# Mutating an antibody Fv against an Arthrobacter DUF427 protein

The target is a DUF427 domain-containing protein from Arthrobacter. Its binding site spans strands and loops, mixing aromatic side chains, charged groups and exposed backbone. The binder is an antibody Fv with a heavy chain (HC) and a light chain (LC). All structures and binding effects here are computed, and none is measured.

Target sequence: MPKAVWNNQVIAESATTVLVEGNHYFPKDSVKEEFFRPSPTQTTCPWKGQAHYVTLEADGKQSVDAGWFYPQPKDAAQNIKDHYAFWRDVVVTD

Starting Fv: VH: QVQLVQSGAEVKKPGASVKVSCKASGYTFTSSDIHWVRQAPGQGLEWMGNIIPANGYTNYAEKFKNRVTMTRDTSISTAYMELSRLRSDDTAVYYCAREGSNGRFRYWGQGTLVTVSS VL: DIVMTQSPLSLPVTPGEPASISCRSSQNLPESPDKSPLEWYLQKPGQSPQLLIYKISNRASGVPDRFSGSGSGTDFTLKISRVEAEDVGVYYCFQSVGLTATFGQGTKVEIK

This is the structural model for those sequences.
């Protein structure tokens, strides 16, 4: 079962992730949003749309922009709407 | 466990079309993209395009845009690549590949030889 | 489309020697969280291609540590610290930063 681990804690786990460009996109209801903090960072993908980011925070530790999502994905990427993906010090396994 | 099994070799005449199938098993078919890559005899790999099985959206390499159609049938977990107006230089092995975690093309089909000859 | 240029195209090696393969892109391959900008594939004789390296420098599962990837921008390198007989085949670099993707021409590694 795909899961995301950060700071020795499982922050997302789901059997129904979507794999896009080698990344697991976790359904919103499978992530532990208590670790998420808002981030002003945004980037643009030509076919997925505007990515928004979250910073992970727990126990005085932070991982800036360690998660991303597309709140208004373009037509080809509607399957990852309301999904989160992770990078940096987040370990994502199958 | 993840398996991609392609249809068998085909021989075609110039001007015809070919449709290669790629049947997926061992995972949820709509959870990842299928890509098509070809290799002419003695030549390198050439990316042709991809399809998103969940919604049917495709992206094609410019070289193939006017002749290739990629489709899928989610009820039988099968992707298809159809190449029209075949010419002799379309003779190649055609591979399907599935996206995986930690890398784009972790899983490859066995390849399908398409021979175009008069 | 982004052109990927490999050098050399043919690389005869003696087992136990190091090998190095260069890959140059026609455009900068930016690193972003959602992309694996550069990957390396090996096609052994008679087999489908297999993934060796993703995201420039990460080894795929089961790939021996004698393989390493490096680089940034437009210049990338695959190194094999000590070539073994099982390493023969054609090595391809691969980029997929945009809507479409491109392989390099391949580098044939063979025992001399």
């Amino acid at each position: 079962m795909p899961k995301a681990v950060w700071n020795n804690q499982v922050i997302a786990e789901s059997a129904t992730t979507v794999l896009v460009e080698g990344n697991h996109y976790f359904p919103k209801d499978s992530v532990k949003e208590e670790f998420f903090r808002p981030s002003p960072t945004q980037t643009t993908c030509p076919w997925k749309g505007q990515a928004h980011y979250v910073t992970l925070e727990a126990d005085g530790k932070q991982s800036v922009d360690a998660g991303w999502f597309y709140p208004q994905p373009k037509d080809a990427a509607q399957n990852i709407k309301d999904h989160y993906a992770f990078w940096r010090d987040v370990v994502v396994t199958d | 466990q993840v398996q991609l099994v392609q249809s068998g070799a085909e021989v075609k005449k110039p001007g015809a079309s070919v449709k290669v199938s790629c049947k997926a098993s061992g995972y949820t078919f709509t959870s990842s993209d299928i890509h098509w890559v070809r290799q002419a005899p003695g030549q390198g790999l050439e990316w042709m395009g991809n399809i998103i099985p969940a919604n049917g959206y495709t992206n094609y390499a410019e070289k193939f845009k006017n002749r290739v159609t990629m489709t899928r049938d989610t009820s039988i977990s099968t992707a298809y690549m159809e190449l029209s107006r075949l010419r002799s230089d379309d003779t190649a092995v055609y591979y399907c590949a599935r996206e995986g975690s930690n890398g784009r093309f972790r899983y490859w089909g066995q390849g399908t030889l398409v021979t175009v000859s008069s | 489309d982004i052109v990927m240029t490999q050098s050399p195209l043919s690389l005869p090696v003696t087992p136990g020697e190091p090998a190095s393969i260069s890959c140059r892109s026609s455009q900068n391959l930016p690193e972003s969280p959602d992309k694996s900008p550069l990957e390396w594939y090996l096609q052994k004789p008679g087999q489908s291609p297999q993934l060796l390296i993703y995201k420039i420098s990460n080894r795929a599962s089961g790939v021996p540590d004698r393989f390493s990837g490096s680089g940034s921008g437009t210049d990338f390198t695959l190194k094999i610290s000590r070539v073994e007989a099982e390493d023969v085949g054609v090595y391809y670099c691969f980029q997929s930063v945009g809507l479409t993707a491109t392989f390099g021409q391949g580098t044939k590694v063979e025992i001399k």

Numbering is sequential along each chain, and residues without an HC or LC label belong to the target. Each step is compared with the baseline, the best design so far.

## Step 1: HC Tyr57Lys

HC Tyr57, in CDR-H2, rests against target Asp75 and Ala76. Our calculations indicate that Tyr57Lys disfavors complex formation.

The lysine only grazes Asp75 and forms no salt bridge. A broad ring probably covers this loop better than a flexible charged chain. The baseline stays.

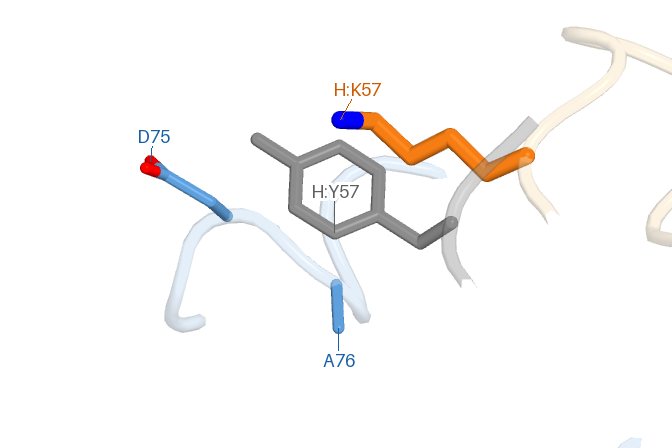
HC Tyr57Lys beside target Asp75 and Ala76, with the old side chain gray, the new one orange and target residues blue. The close-ups each come from a single predicted structure, whose polar contacts are dashed; the text counts only contacts that most of the models share.

## Step 2: HC Ser32Thr + HC Asp33Ala

In CDR-H1, HC Ser32 lies against target Leu19, while HC Asp33 scarcely reaches it. The pair is evaluated for its effect on binding, and the computed call is neutral.

HC Thr32 keeps the packing and adds a hydrogen bond to the Leu19 backbone, and HC Ala33 remains peripheral. The extra bond brings no evident net gain, and neither mutation is kept.

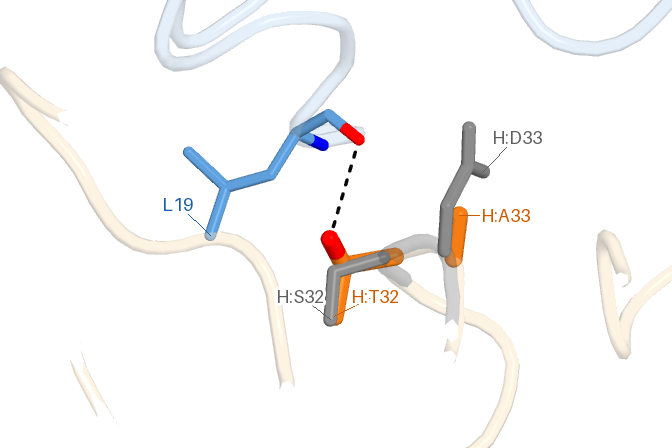
HC Ser32Thr + HC Asp33Ala near target Leu19.

## Step 3: HC Ser31Thr

HC Ser31 makes a backbone-to-backbone hydrogen bond with target Leu19. If Ser31Thr is engineered into the Fv, the target is predicted to find it an essentially unchanged partner.

The bond persists, as is reasonable for a contact that does not use the side chain. The baseline keeps serine.

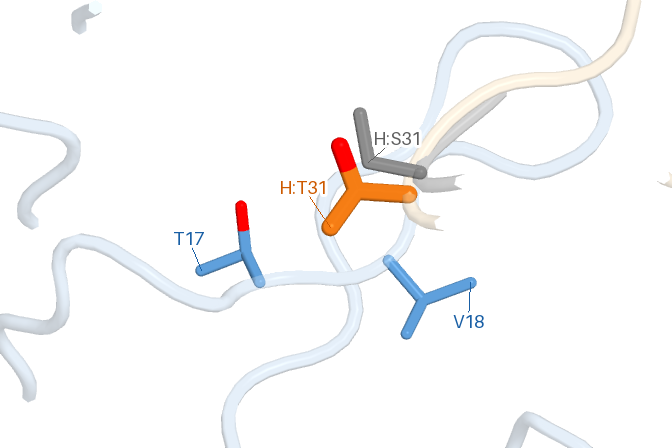
HC Ser31Thr with target Thr17 and Val18.

## Step 4: HC Arg104Tyr

HC Arg104, in CDR-H3, leans on target Glu21. Here's the takeaway for Arg104Tyr: predicted binding deteriorates sharply.

The variant cannot be placed reliably, so its contacts are unknown. Arginine's positive charge may matter beside Glu21, even though the baseline shows no salt bridge between them. Arginine stays.

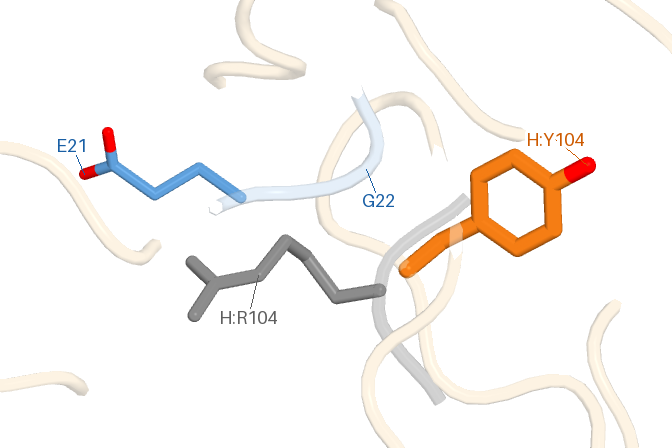
HC Arg104Tyr laid onto the baseline pose, near target Glu21 and Gly22.

## Step 5: HC Ser101Val

HC Ser101, also in CDR-H3, sits against target His24 and hydrogen-bonds to Asp94. Our calculations indicate that Ser101Val strongly disfavors complex formation.

No dependable binding mode emerges. Valine is small but has no hydroxyl, so it would likely leave the Asp94 carboxylate without its partner. The mutation is dropped.

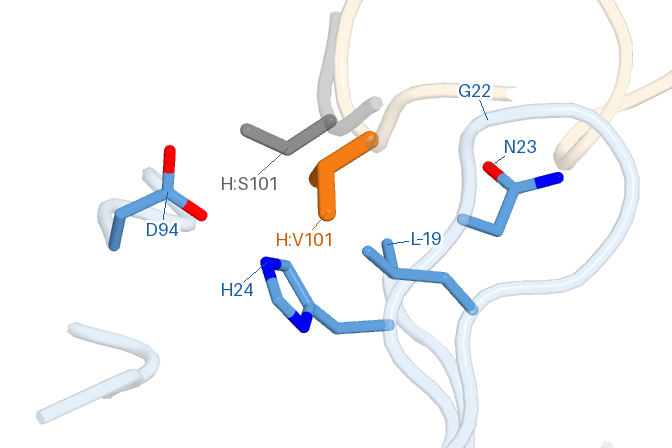
HC Ser101Val laid onto the baseline pose, among target Leu19, Gly22, Asn23, His24 and Asp94.

## Step 6: HC Arg104Gln

This step returns to HC Arg104 and its contact with target Glu21. Arg104Gln is evaluated, and the predicted effect on binding is strongly unfavorable.

Again the placement is uncertain. Neither an aromatic ring nor a neutral amide replaces arginine, which suggests a need for its charge or its reach. The baseline is unchanged.

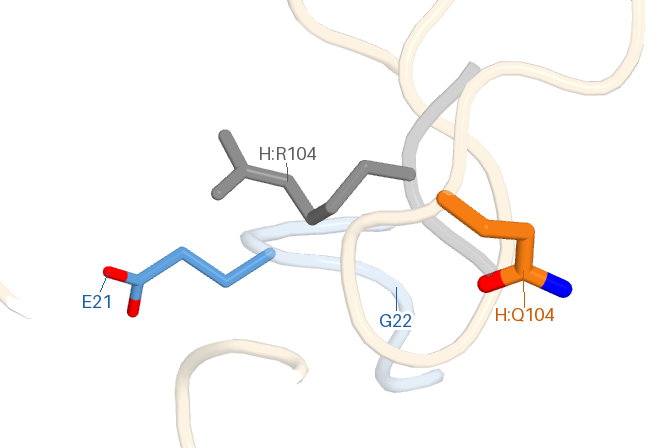
HC Arg104Gln laid onto the baseline pose, near target Glu21 and Gly22.

## Step 7: HC Ser32Thr + HC Ser101Thr + LC Pro33Ser

HC Ser32 touches target Leu19, HC Ser101 engages His24 and Asp94, and LC Pro33, in CDR-L1, nestles against Tyr53, Trp68 and Trp87. With these mutations built in, the target is predicted to find the Fv a tighter partner.

Each position keeps its contacts and adds a hydrogen bond: HC Thr32 to the Leu19 backbone, HC Thr101 to His24, and LC Ser33 to Tyr53. Small hydroxyl side chains seem to add polar contacts without disturbing the packing, though no single mutation can be credited. All three enter the baseline.

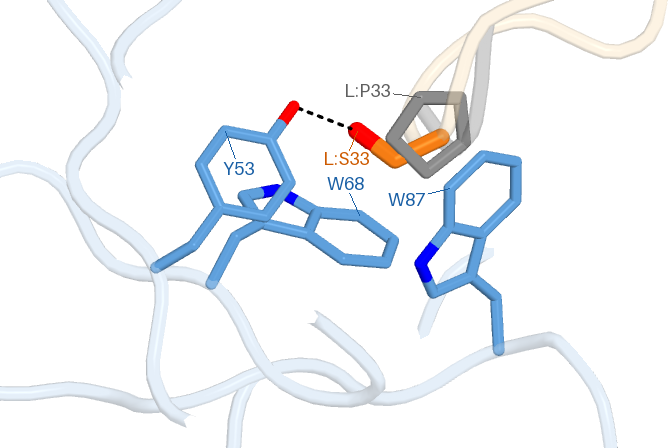
LC Pro33Ser against target Tyr53, Trp68 and Trp87.

## Step 8: HC Thr101Trp + LC Ser32Glu

HC Thr101 hydrogen-bonds to target His24 and Asp94, while LC Ser32 just brushes Trp87. The takeaway for this pair is that modelled binding deteriorates greatly.

The complex has no trustworthy geometry. Tryptophan removes the hydroxyl and adds considerable bulk, a plausible cause, but the glutamate may contribute too. Both are discarded.

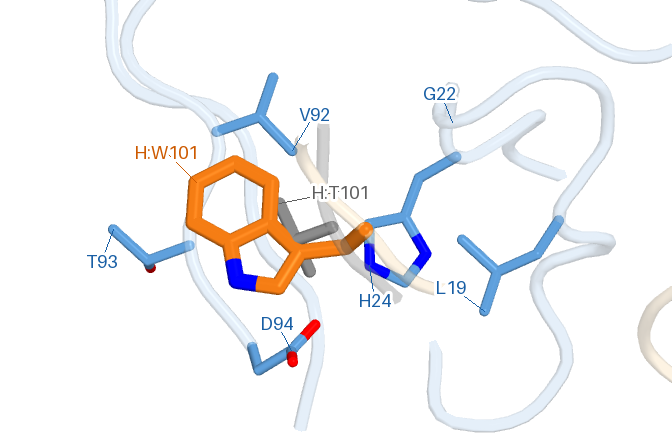
HC Thr101Trp with target Leu19, Gly22, His24, Val92, Thr93 and Asp94.

## Step 9: HC Tyr57Phe + HC Gly103Arg + LC Ser33Leu

HC Tyr57 covers target Asp75 and Ala76, and HC Gly103 lies at the fringe of Gly22. LC Ser33 contacts the aromatic cluster and hydrogen-bonds to Tyr53. Our calculations indicate that the combination heavily disfavors complex formation.

HC Phe57 preserves the ring's contacts, and HC Arg103 stays marginal. LC Leu33 loses the Tyr53 hydrogen bond and the Trp68 contact, and neighboring LC Asp34 no longer lies against Lys48. This points toward the leucine without isolating it. None is kept.

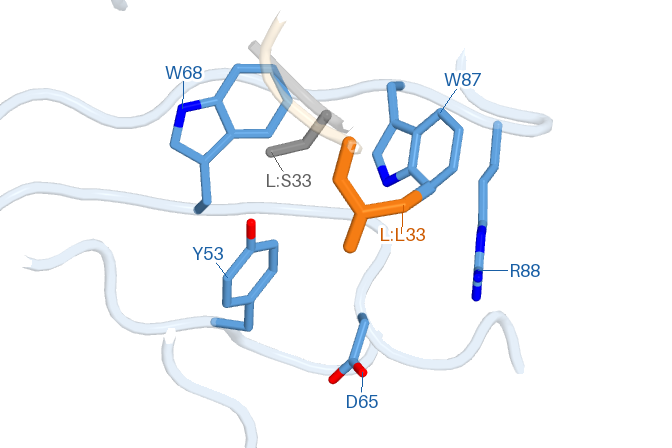
LC Ser33Leu with target Tyr53, Asp65, Trp68, Trp87 and Arg88.

## Step 10: LC Ser33Thr

LC Ser33 sits against target Tyr53, Trp68 and Trp87, with its hydrogen bond to Tyr53. Ser33Thr is evaluated alone, and the computed call on binding is strongly unfavorable.

Threonine retains all these contacts, so they do not explain the result. Its branched side chain may strain the fit or alter the loop's preferred shape. Serine stays.

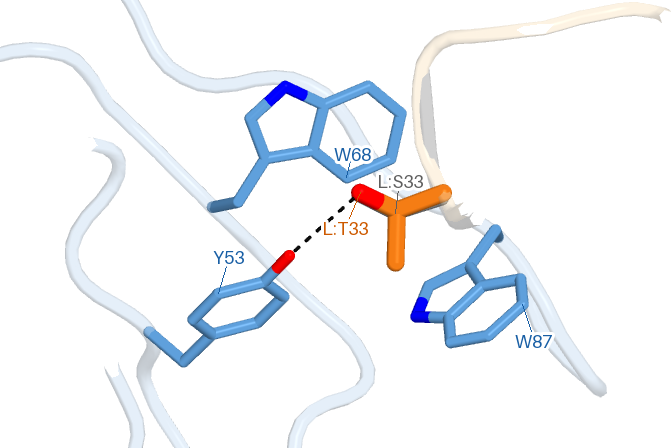
LC Ser33Thr against target Tyr53, Trp68 and Trp87.

## Step 11: HC Arg98His + HC Asn102Ser

HC Arg98 hardly reaches target Leu19, and HC Asn102 makes a backbone-to-backbone hydrogen bond with Gly22. If both mutations are introduced, the target is expected to find the Fv a far looser partner.

No reliable arrangement is found. Neither original side chain has a substantial target contact, so they may instead help shape CDR-H3. Their effects cannot be separated, and the baseline stands.

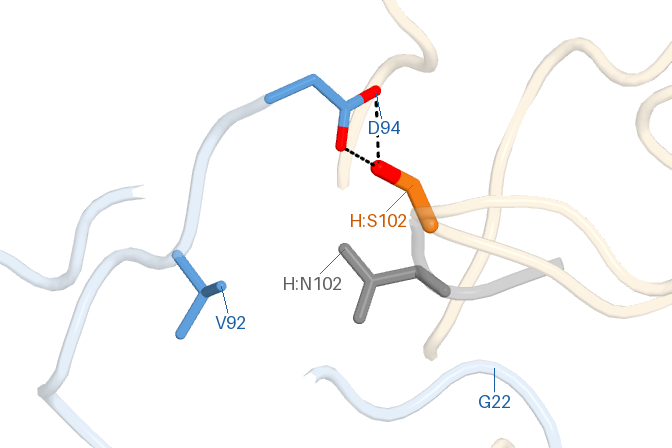
HC Asn102Ser with target Gly22, Val92 and Asp94.

## Step 12: HC Thr101Arg

HC Thr101 links target His24 and Asp94 through hydrogen bonds. Here's the takeaway for Thr101Arg: predicted binding falls steeply.

The variant has no well-defined placement. Although arginine could in principle pair with Asp94, this spot appears to need a short hydroxyl side chain more than a complementary charge. Threonine stays.

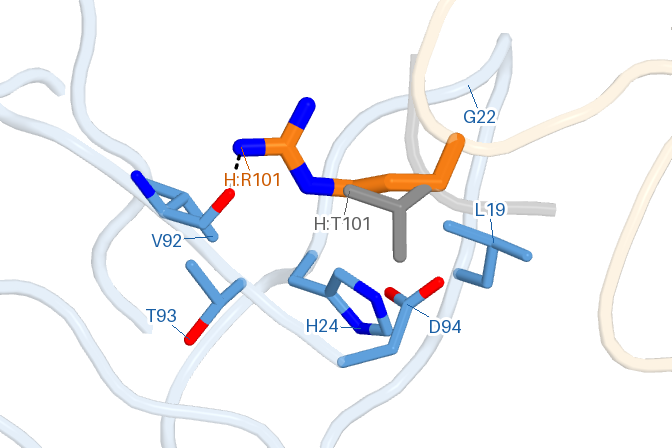
HC Thr101Arg with target Leu19, Gly22, His24, Val92, Thr93 and Asp94.

## Step 13: HC Gly103Val

HC Gly103 makes only glancing contact with target Gly22. Our calculations indicate that Gly103Val favors complex formation.

Valine is just as peripheral, so direct contacts do not account for the gain. Replacing flexible glycine may steady CDR-H3 in its bound shape. HC Val103 joins the baseline.

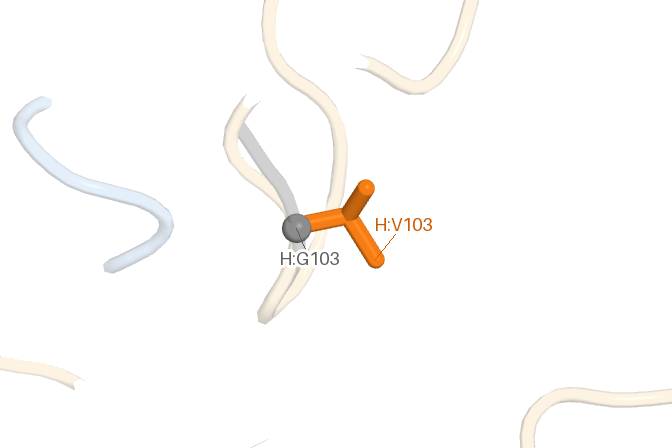
HC Gly103Val, with no target residue close enough to be drawn.

## Step 14: HC Asp33Ala + LC Ala101Leu

HC Asp33 skims target Leu19, and LC Ala101, in CDR-L3, has no persistent target contact. The pair is evaluated for binding, and the predicted call is favorable.

Neither new residue gains a contact, and LC Asp34 loses its hydrogen bond to Tyr70, so the interface offers no clear explanation. Removing a charge near an acidic target surface or improving packing within the Fv might help. Asp33Ala was part of a neutral pair in step 2, but neither mutation is tested alone. Both carry forward.

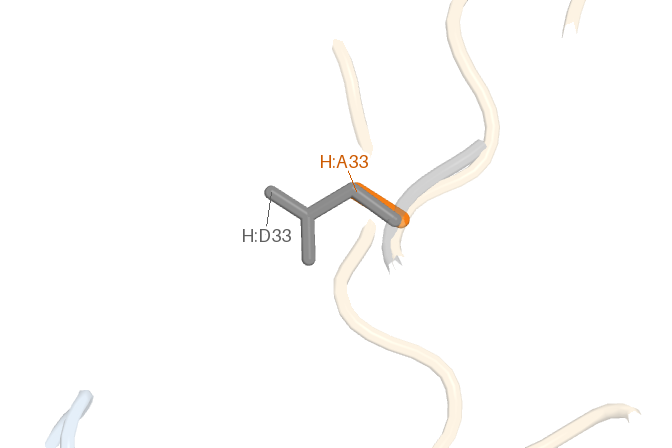
HC Asp33Ala, with no target residue near enough to appear.

## Step 15: HC Glu99Tyr + LC Ser32Phe + LC Ser33Leu

HC Glu99 lies against target Glu21 and hydrogen-bonds to the backbone of Glu21 and Gly22. LC Ser32 brushes Trp87, and LC Ser33 meets the aromatic cluster. With these mutations, the target is predicted to find the Fv a much looser partner.

HC Tyr99 still touches Glu21 but loses the backbone bonds, LC Leu33 loses the bond to Tyr53, and LC Phe32 finds no lasting contact. HC Arg104 gains a bond to the Glu21 backbone, while HC Tyr57 slips off Asp75 and LC Lys35 stops packing against Glu21. The lost hydrogen bonds plausibly matter, though the cause is not isolated. The baseline stays.

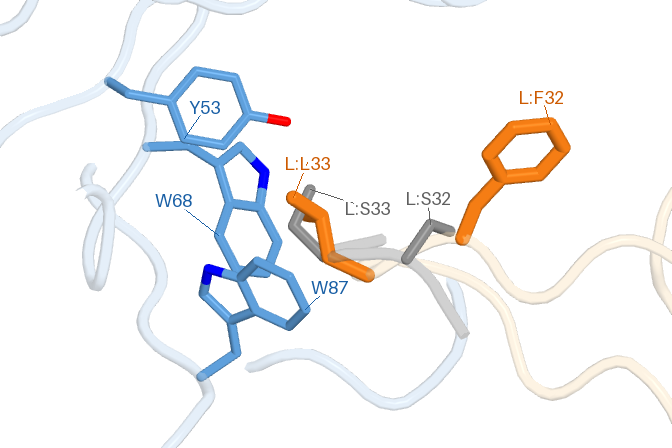
LC Ser33Leu + LC Ser32Phe near target Tyr53, Trp68 and Trp87.

## Step 16: LC Ser33Val

LC Ser33 hydrogen-bonds to target Tyr53 and touches Trp68 and Trp87. The takeaway for Ser33Val is that computed binding deteriorates substantially.

Valine keeps the aromatic contacts and makes a backbone hydrogen bond to Asn23, but loses the bond to Tyr53. LC Asp34 regains Tyr70 while giving up Asn23 and Trp68. Since threonine also fares poorly with its hydroxyl intact, size or branching is a likelier common cause than the missing hydroxyl alone. Serine is retained.

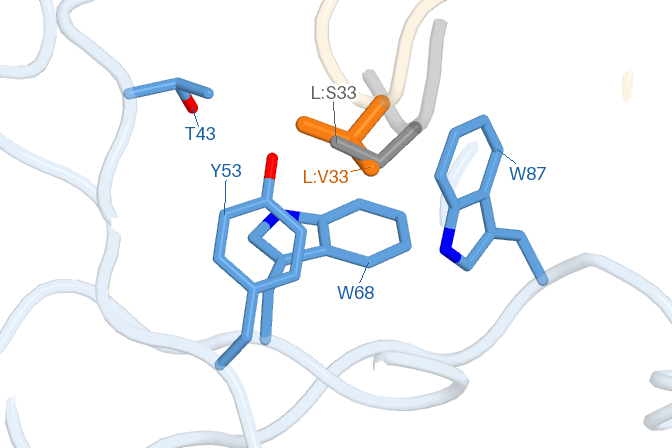
LC Ser33Val with target Thr43, Tyr53, Trp68 and Trp87.

## Step 17: HC Thr32Met + HC Thr101Lys + LC Lys35Asn

HC Thr32 holds target Leu19, HC Thr101 bonds to His24 and Asp94, and LC Lys35 forms a salt bridge with Glu21. Our calculations indicate that this set strongly disfavors complex formation.

The Fv shifts on the target. HC Met32 moves to Glu21 and Gly22, HC Lys101 only grazes Glu21 through Asn23, and LC Asn35 has no stable contact. HC Ser31 and HC Glu99 lose their bonds to the target backbone. HC Arg104 now forms a salt bridge with Glu21, but HC Glu99 sits near that same negative charge. Changing several anchors together probably disrupts the alignment, and none of the mutations is kept.

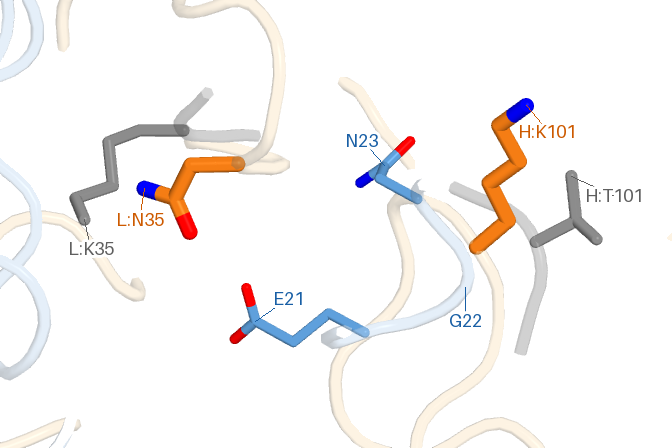
HC Thr101Lys + LC Lys35Asn near target Glu21, Gly22 and Asn23, with the old binder laid onto the new pose.

## The resulting design

The best design is the baseline from step 14, carrying HC Ser32Thr + HC Asp33Ala + HC Ser101Thr + HC Gly103Val + LC Pro33Ser + LC Ala101Leu. It is predicted to bind far better than the starting Fv, with a confidently modelled interface.

Final Fv: VH: QVQLVQSGAEVKKPGASVKVSCKASGYTFTSTAIHWVRQAPGQGLEWMGNIIPANGYTNYAEKFKNRVTMTRDTSISTAYMELSRLRSDDTAVYYCAREGTNVRFRYWGQGTLVTVSS VL: DIVMTQSPLSLPVTPGEPASISCRSSQNLPESSDKSPLEWYLQKPGQSPQLLIYKISNRASGVPDRFSGSGSGTDFTLKISRVEAEDVGVYYCFQSVGLTLTFGQGTKVEIK

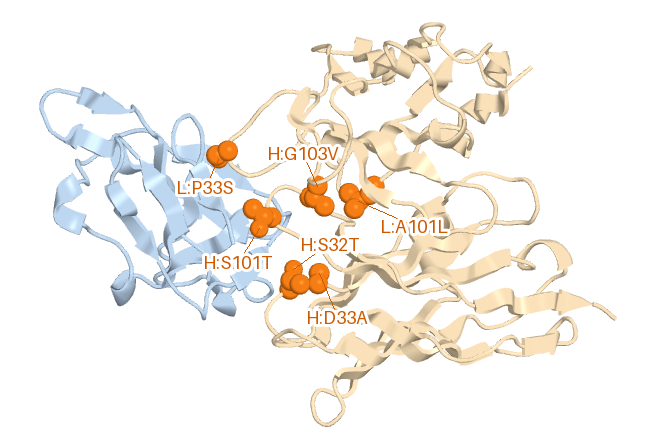
The final complex, with the target pale blue, the binder pale orange and side chains that differ from the start as orange spheres.

## What this target wants

The predictions favor a binder that hydrogen-bonds to the target backbone from Leu19 to Gly22, here through HC Ser31, HC Thr32, HC Glu99 and HC Asn102. They favor positive side chains around Glu21, supplied by HC Arg104 and LC Lys35, while LC Asp34 pairs with Lys48.

Two positions appear especially selective. HC 101 suits a short hydroxyl side chain, serine or threonine, facing His24 and Asp94. LC 33 does best with serine against Tyr53, Trp68 and Trp87. Elsewhere, a ring at HC 57 covers Asp75 and Ala76, HC Asn55 bonds to the Ala76 backbone, and HC Ile52 meets Trp47. Valine at HC 103 is favored despite little target contact.

The predictions argue against hydrophobic or long side chains at HC 101, against threonine, valine and probably leucine at LC 33, against lysine at HC 57, and against replacing HC Arg104 with a neutral residue.